# A nanobody against a Chloroflexota antibiotic biosynthesis monooxygenase

A phenylalanine on a strand of the target sits at the centre of this site, flanked by an arginine and an aspartate. The target is an antibiotic biosynthesis monooxygenase from a Chloroflexota bacterium, and the binder is a nanobody. All structures here are modelled, and every verdict on binding is a prediction drawn from them, not a measurement.

Target sequence: MAAQIVRVWGGFGTNDGVDRYCLEHFSNSVLPHLRSIDGFVEVKVMTRQSLGETEVVVATTWDSIESVKAFAGDDYEKAVVEPIVGQLLSRFDDRVAHFRVAVAASRAAT

Starting nanobody: QVQLQESGGGLVQAGGSLRLSCAASGYTVSTANNGWYRQAPGKEREFVAAINNLGGTNYADSVKGRFTISRDNAKNTVYLQMNSLKPEDTAVYYCAAFRGIRRGLDYWGQGTQVTVSS

Predicted starting complex, target first:
């Protein structure tokens, strides 16, 4: 069984730009697209302050690299970025990192 | 090898204008995220302006309406037009290029001093 893949993309913006990315763009466009792909497992969208900007990181988990390719195409290291993002973020990755999950653990179910 | 060289800094009276230039080599400015940051004595480095790889621009609130970031692809150069300068704009200005936040591909110039006298 192939290991799960975590795909990591990031960017920076003003507080307002990142808030609109997360609450408007991500929720209305990116999340429905992700959910439409077989093999999408989960996503975390994370933020922090950095040098007077707000950093955003999107980490998506996939069942396999084939599932990633169904989302991102054969050149899967290229970021999937809609044009609106250029209006919301001051900078962002044009290519994305992929990690094979070596260890995963969670607290036990009750 | 990515290199960034700022120029155009200097002494200017309040209300005046300056244009900073950032000559880039080792990458194409139109395909990258470029920005300007500044650091005043005793303060943390702060964001000023950015132009992203989709051509979108963003500005810090303190400079919005007064500063304009642009680029000239033929010269592979990024500009910061600074108008209506204030003493609070006095700082060392750094050009930056960001090729990927996950890959540690951030590049910085040496900085150029801007001094605004009252």

At the start, the nanobody's CDR2 loop lies against target Gly86, Ser90 and Phe92, while CDR1, CDR3 and the framework meet around target Arg91. Each step changes one nanobody residue in the best design so far.

## Step 1: p.Thr31Ile

The CDR1 change p.Thr31Ile is predicted to be tolerated, but brings no gain and is not kept. Threonine and isoleucine both only graze target Asp94, so the lost hydroxyl probably contributes little.

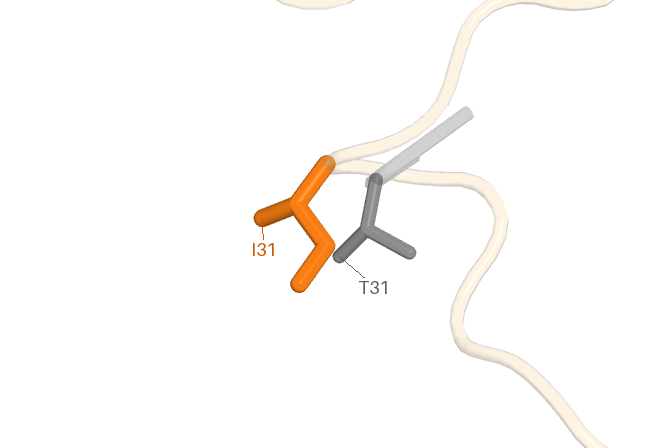
Close-up of p.Thr31Ile, with the old side chain gray and the new one orange; target residues, blue in these views, are too distant to appear. Here and below, any dashes link polar atoms that lie close in one sampled model; the description keeps to bonds found in a majority of the models.

## Step 2: p.Asn52Asp

With p.Asn52Asp in CDR2, the design ranks lower. Asn52 hydrogen-bonds to the backbone of target Gly86 and Leu89 and rests against Gly86 and Phe92. The variant cannot be placed reliably, but aspartate's charge and lack of a side-chain hydrogen-bond donor may suit that backbone poorly.

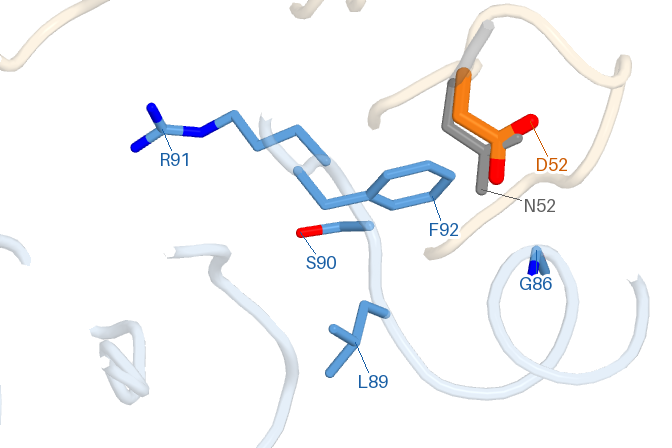
The p.Asn52Asp variant laid onto the earlier pose, with target Gly86, Leu89 and Phe92.

## Step 3: p.Leu54Val

Predicted binding is about the same after p.Leu54Val in CDR2, and leucine stays. The shorter valine still touches target Phe92 but no longer Gly86. Nanobody Asn33 and Asn53 also lose contacts with Phe92, at no evident cost.

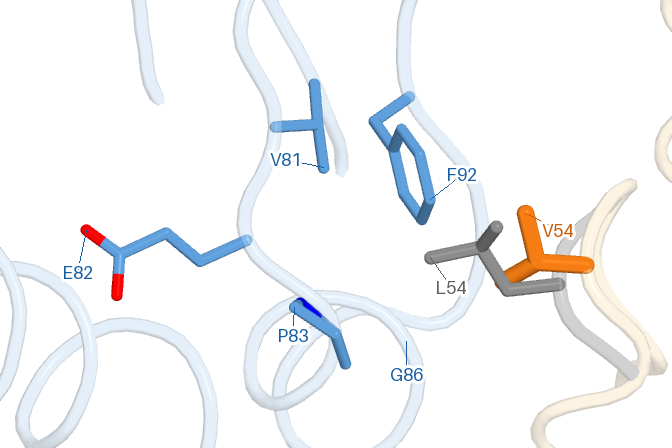
The p.Leu54Val change beside target Val81, Gly86 and Phe92.

## Step 4: p.Phe98Tyr

In CDR3, p.Phe98Tyr is predicted to be harmful. Phe98 lies against target Arg91, whereas the tyrosine variant has no dependable modelled position. The added hydroxyl may be hard to accommodate there.

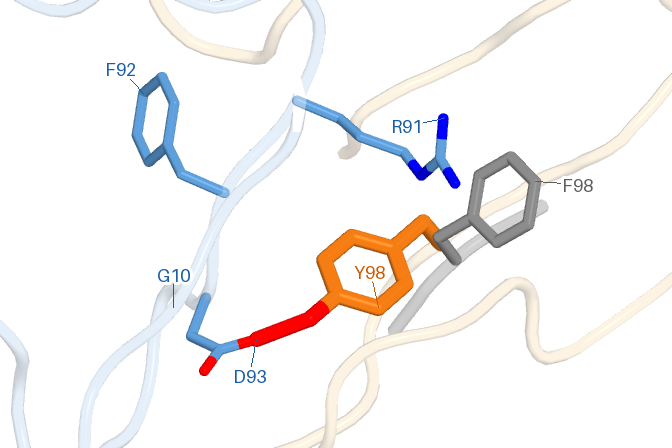
The p.Phe98Tyr change with target Gly10, Arg91, Phe92 and Asp93.

## Step 5: p.Asn53Tyr

With p.Asn53Tyr in CDR2, the design ranks far higher and becomes the best design so far. Asparagine touches only target Phe92. Tyrosine keeps that contact, extends along Asp93 and Asp94, and hydrogen-bonds to the Asp93 backbone. A broad ring with a polar tip seems well matched to a surface where an aromatic residue gives way to an acidic loop. Tyr53 is carried forward.

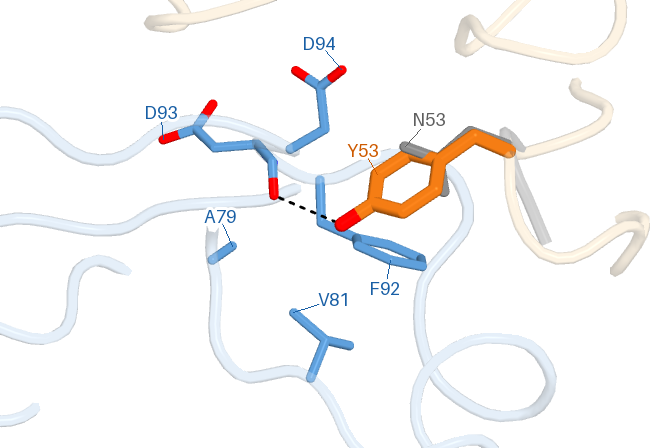
The p.Asn53Tyr change with target Phe92, Asp93 and Asp94.

## Step 6: p.Asn58Tyr

The CDR2 change p.Asn58Tyr ranks worse than the best design so far. Asn58 touches target Ser90 and hydrogen-bonds to its backbone. Tyrosine lies against Leu89 and Ser90 and bonds instead to the backbone of Gln87, Leu88 and Leu89, while nanobody Phe47 loses contact with target Glu53. The new bonds apparently do not repay what the bulkier residue disturbs.

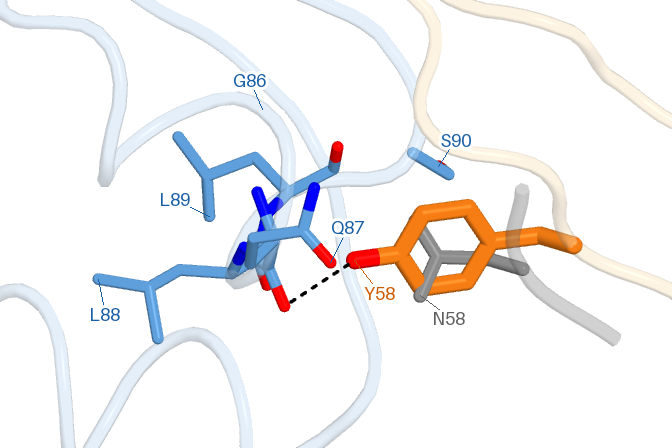
The p.Asn58Tyr change along target Gly86 to Ser90.

## Step 7: p.Tyr59Leu

At the end of CDR2, p.Tyr59Leu is predicted to be harmless, though no improvement, and is set aside. Tyrosine only brushes target Thr14 and leucine makes no lasting contact, as expected of a peripheral position.

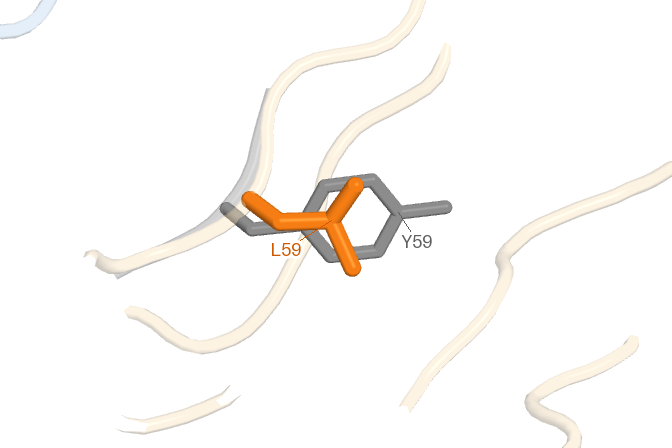
The p.Tyr59Leu change, with no target residue near enough to draw.

## Step 8: p.Phe98Glu

After p.Phe98Glu, predicted binding is far weaker. Glutamate might seem a natural partner for target Arg91, but the variant settles into no convincing arrangement. Together with the tyrosine result, this suggests that the position favors a nonpolar ring against the arginine.

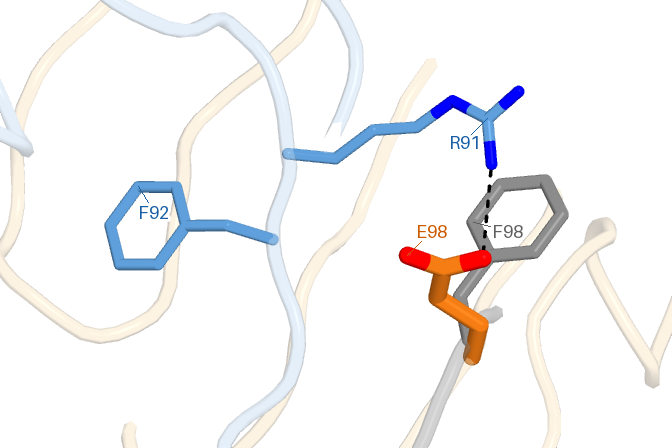
The p.Phe98Glu change beside target Arg91 and Phe92.

## Step 9: p.Gly56Asn

The CDR2 change p.Gly56Asn leaves the rank about level, so glycine stays. Gly56 scarcely reaches target Gly86, while asparagine rests against both Gly86 and Gln87 in a helix. That gain may be offset by lost hydrogen bonds, from nanobody Asn58 to the target Ser90 backbone and from the nanobody Arg102 backbone to target Asp93.

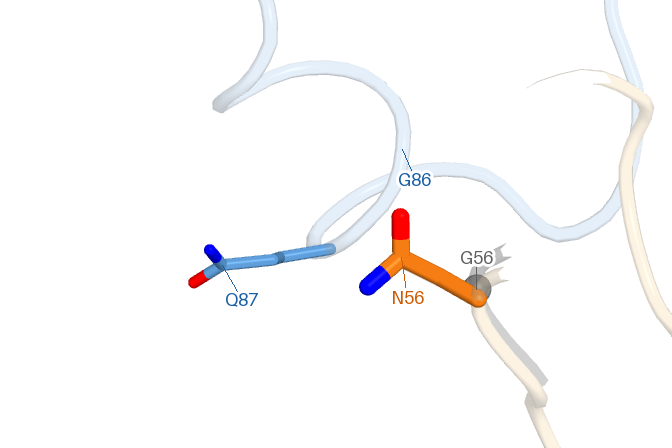
The p.Gly56Asn change beside target Gly86 and Gln87.

## Step 10: p.Arg99Gly

In CDR3, p.Arg99Gly is predicted to be tolerated, with no gain, and is not adopted. Arg99 has only a glancing contact with target Asp94, and glycine has no steady one. Nanobody Arg102 also loses its salt bridge to target Glu55 and its backbone bond to Asp93, which hints that these links are dispensable.

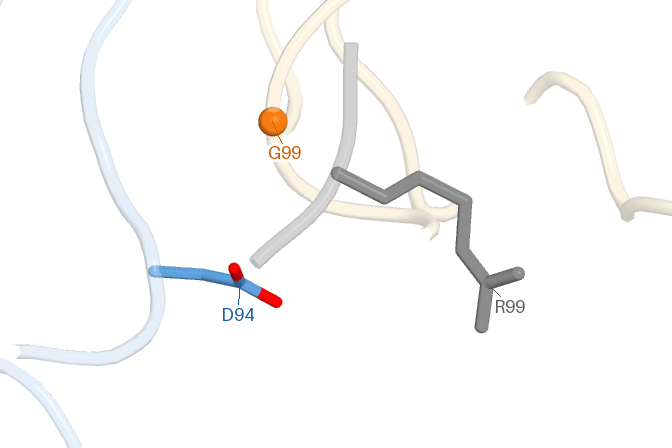
The p.Arg99Gly change near target Asp94.

## Step 11: p.Tyr53Ile

The design carrying p.Tyr53Ile ranks lower. Isoleucine still touches target Phe92 and Asp94, but gives up tyrosine's packing and hydrogen bond at Asp93. The backbone bond from nanobody Arg102 to that aspartate goes too. Hydrophobic bulk alone seems unable to replace the ring and its hydroxyl.

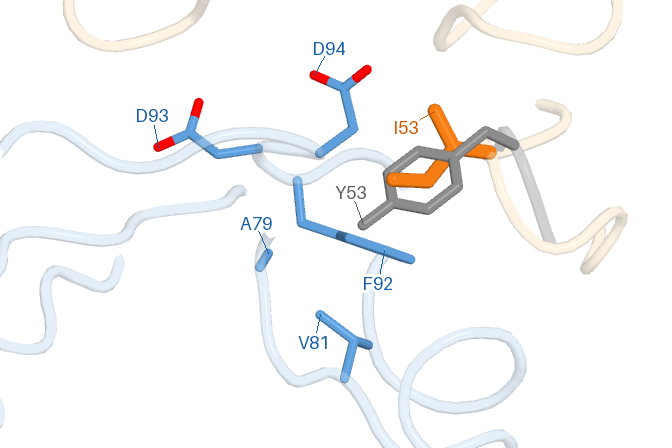
The p.Tyr53Ile change with target Phe92, Asp93 and Asp94.

## Step 12: p.Gly56Val

The change p.Gly56Val is predicted to be severely damaging. Valine meets target Gly86 and Gln87, while nanobody Leu54 comes off Gly86 and Asn58 loses its bond to the target Ser90 backbone. Since asparagine is tolerated here, the likely trouble is valine's branching close to the backbone, which could distort CDR2.

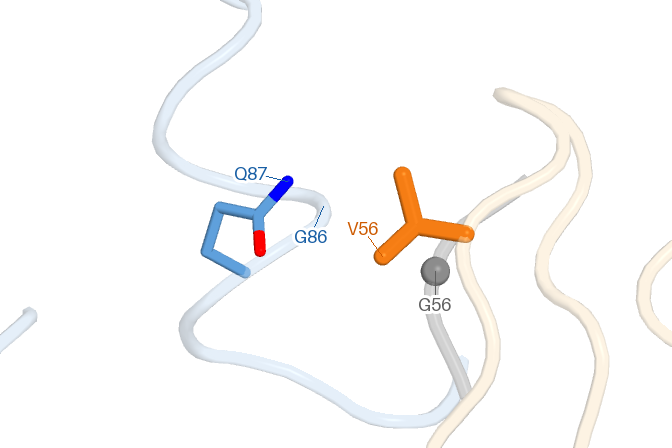
The p.Gly56Val change beside target Gly86 and Gln87.

## Step 13: p.Tyr53Arg

With p.Tyr53Arg, the design ranks far worse. Arginine touches target Phe92 and Asp94 but forms no salt bridge with the acidic loop. Like isoleucine, it loses tyrosine's hold on Asp93, although nanobody Ile101 now touches that residue. The contacts do not explain why arginine costs more than isoleucine.

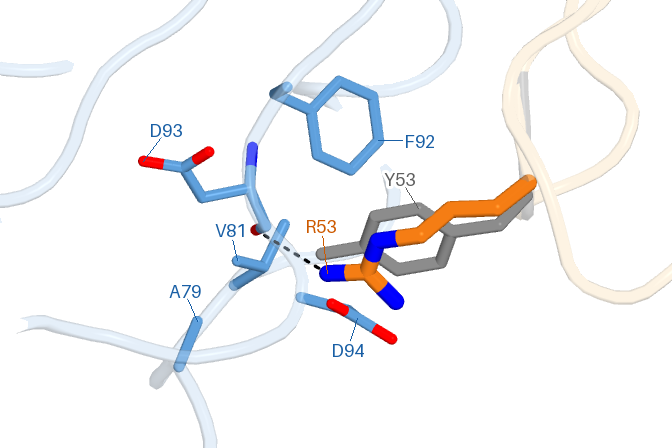
The p.Tyr53Arg change with target Phe92, Asp93 and Asp94.

## Step 14: p.Asn52Gly

The change p.Asn52Gly makes predicted binding much weaker, and the variant's placement is uncertain. Glycine removes the amide that bonds to the backbone of target Gly86 and Leu89, and may also loosen the loop. Both replacements of Asn52 thus point to the value of its neutral amide.

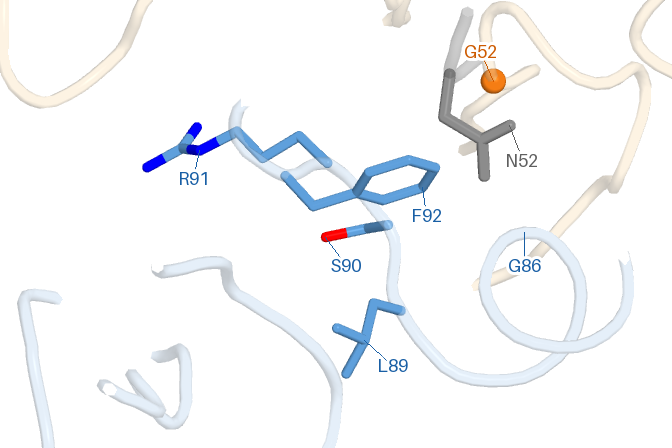
The p.Asn52Gly change with target Gly86, Leu89 and Phe92.

## Step 15: p.Asn33Asp

In CDR1, p.Asn33Asp is predicted to be harmful. Like asparagine, aspartate lies against target Arg91 and hydrogen-bonds to the Phe92 backbone, and its charge earns no salt bridge. Nanobody Asn58 loses its bond to the target Ser90 backbone, but that also happens harmlessly in step 9, so the contacts leave the cause unclear.

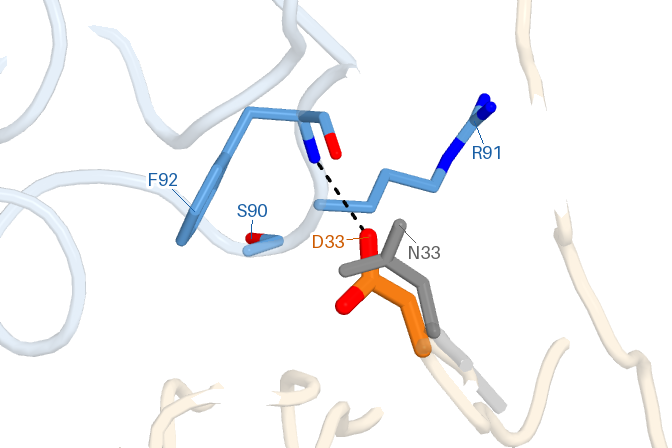
The p.Asn33Asp change beside target Ser90, Arg91 and Phe92.

## Step 16: p.Asn33Arg

The p.Asn33Arg variant ranks far lower and yields no trustworthy model of the complex. A long, positive side chain replaces a compact one beside target Arg91, so crowding and charge repulsion are both plausible causes.

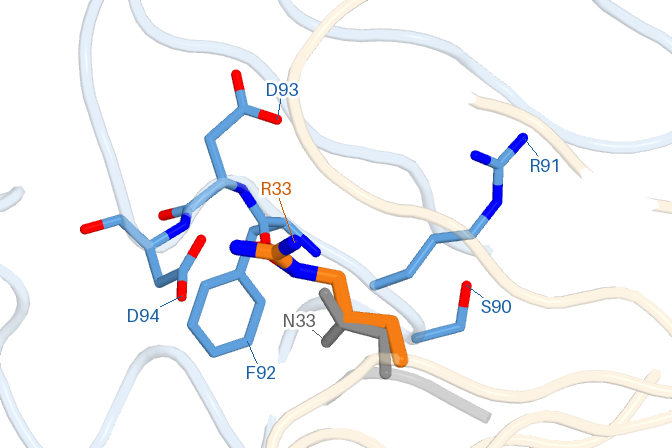
The p.Asn33Arg change along target Ser90 to Asp94.

## Step 17: p.Ala32Leu

The CDR1 change p.Ala32Leu is predicted to be advantageous and is kept. Neither alanine nor leucine holds a contact with the target, so the effect appears indirect. Compared with the best design so far, nanobody Ile101 gains packing against target Gly10 and Gly11, while Arg102 loses its salt bridge to target Glu55 and its backbone bond to Asp93. The larger leucine may alter packing within the nanobody and shift CDR3 toward the glycine-bearing strand.

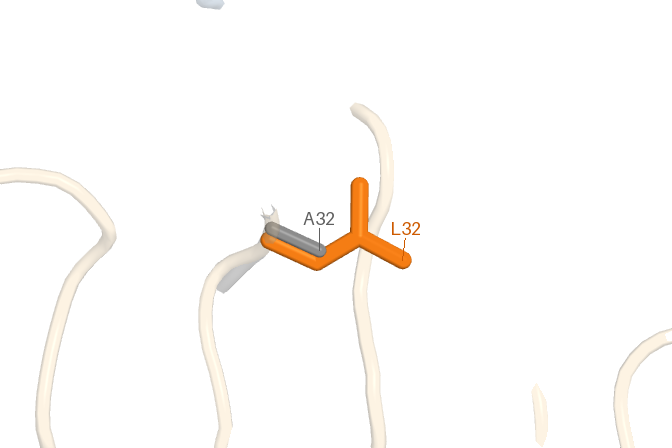
The p.Ala32Leu change, with no target residue near enough to draw.

## The resulting design: p.Ala32Leu + p.Asn53Tyr

The best design overall carries p.Ala32Leu + p.Asn53Tyr. It ranks far higher than the start, and its interface is predicted with moderate confidence.

Final nanobody: QVQLQESGGGLVQAGGSLRLSCAASGYTVSTLNNGWYRQAPGKEREFVAAINYLGGTNYADSVKGRFTISRDNAKNTVYLQMNSLKPEDTAVYYCAAFRGIRRGLDYWGQGTQVTVSS

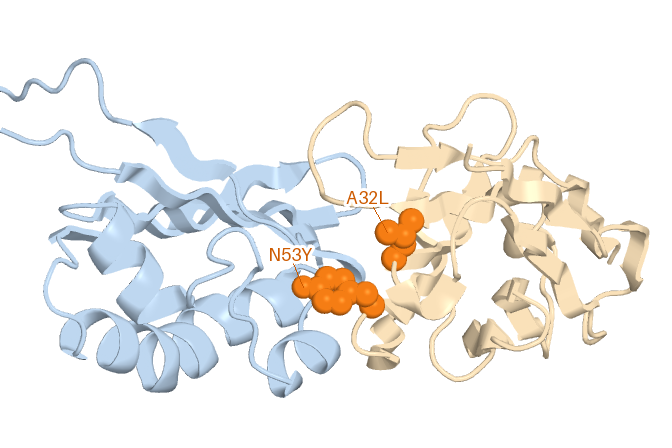
The whole final complex, with the target pale blue, the nanobody pale orange and the side chains from p.Ala32Leu + p.Asn53Tyr as orange spheres.

## What this target wants from a binder

The predictions favor a binder that covers target Arg91 and Phe92 and hydrogen-bonds to the surrounding backbone. On the nanobody, that means tyrosine at 53 to reach target Asp93, compact neutral amides at 33, 52 and 58, and phenylalanine at 98. Leucine at 32 seems to help indirectly. Nanobody Tyr37, Phe47 and Ile101 also form part of the modelled interface, but no step tests them.

Nanobody positions 31, 54, 59 and 99 each tolerate the one replacement tried. The predictions disfavor valine at 56, tyrosine at 58 or 98, and isoleucine at 53. They also disfavor every charged residue tried at 33, 52, 53 and 98, even where the target offers an opposite charge nearby.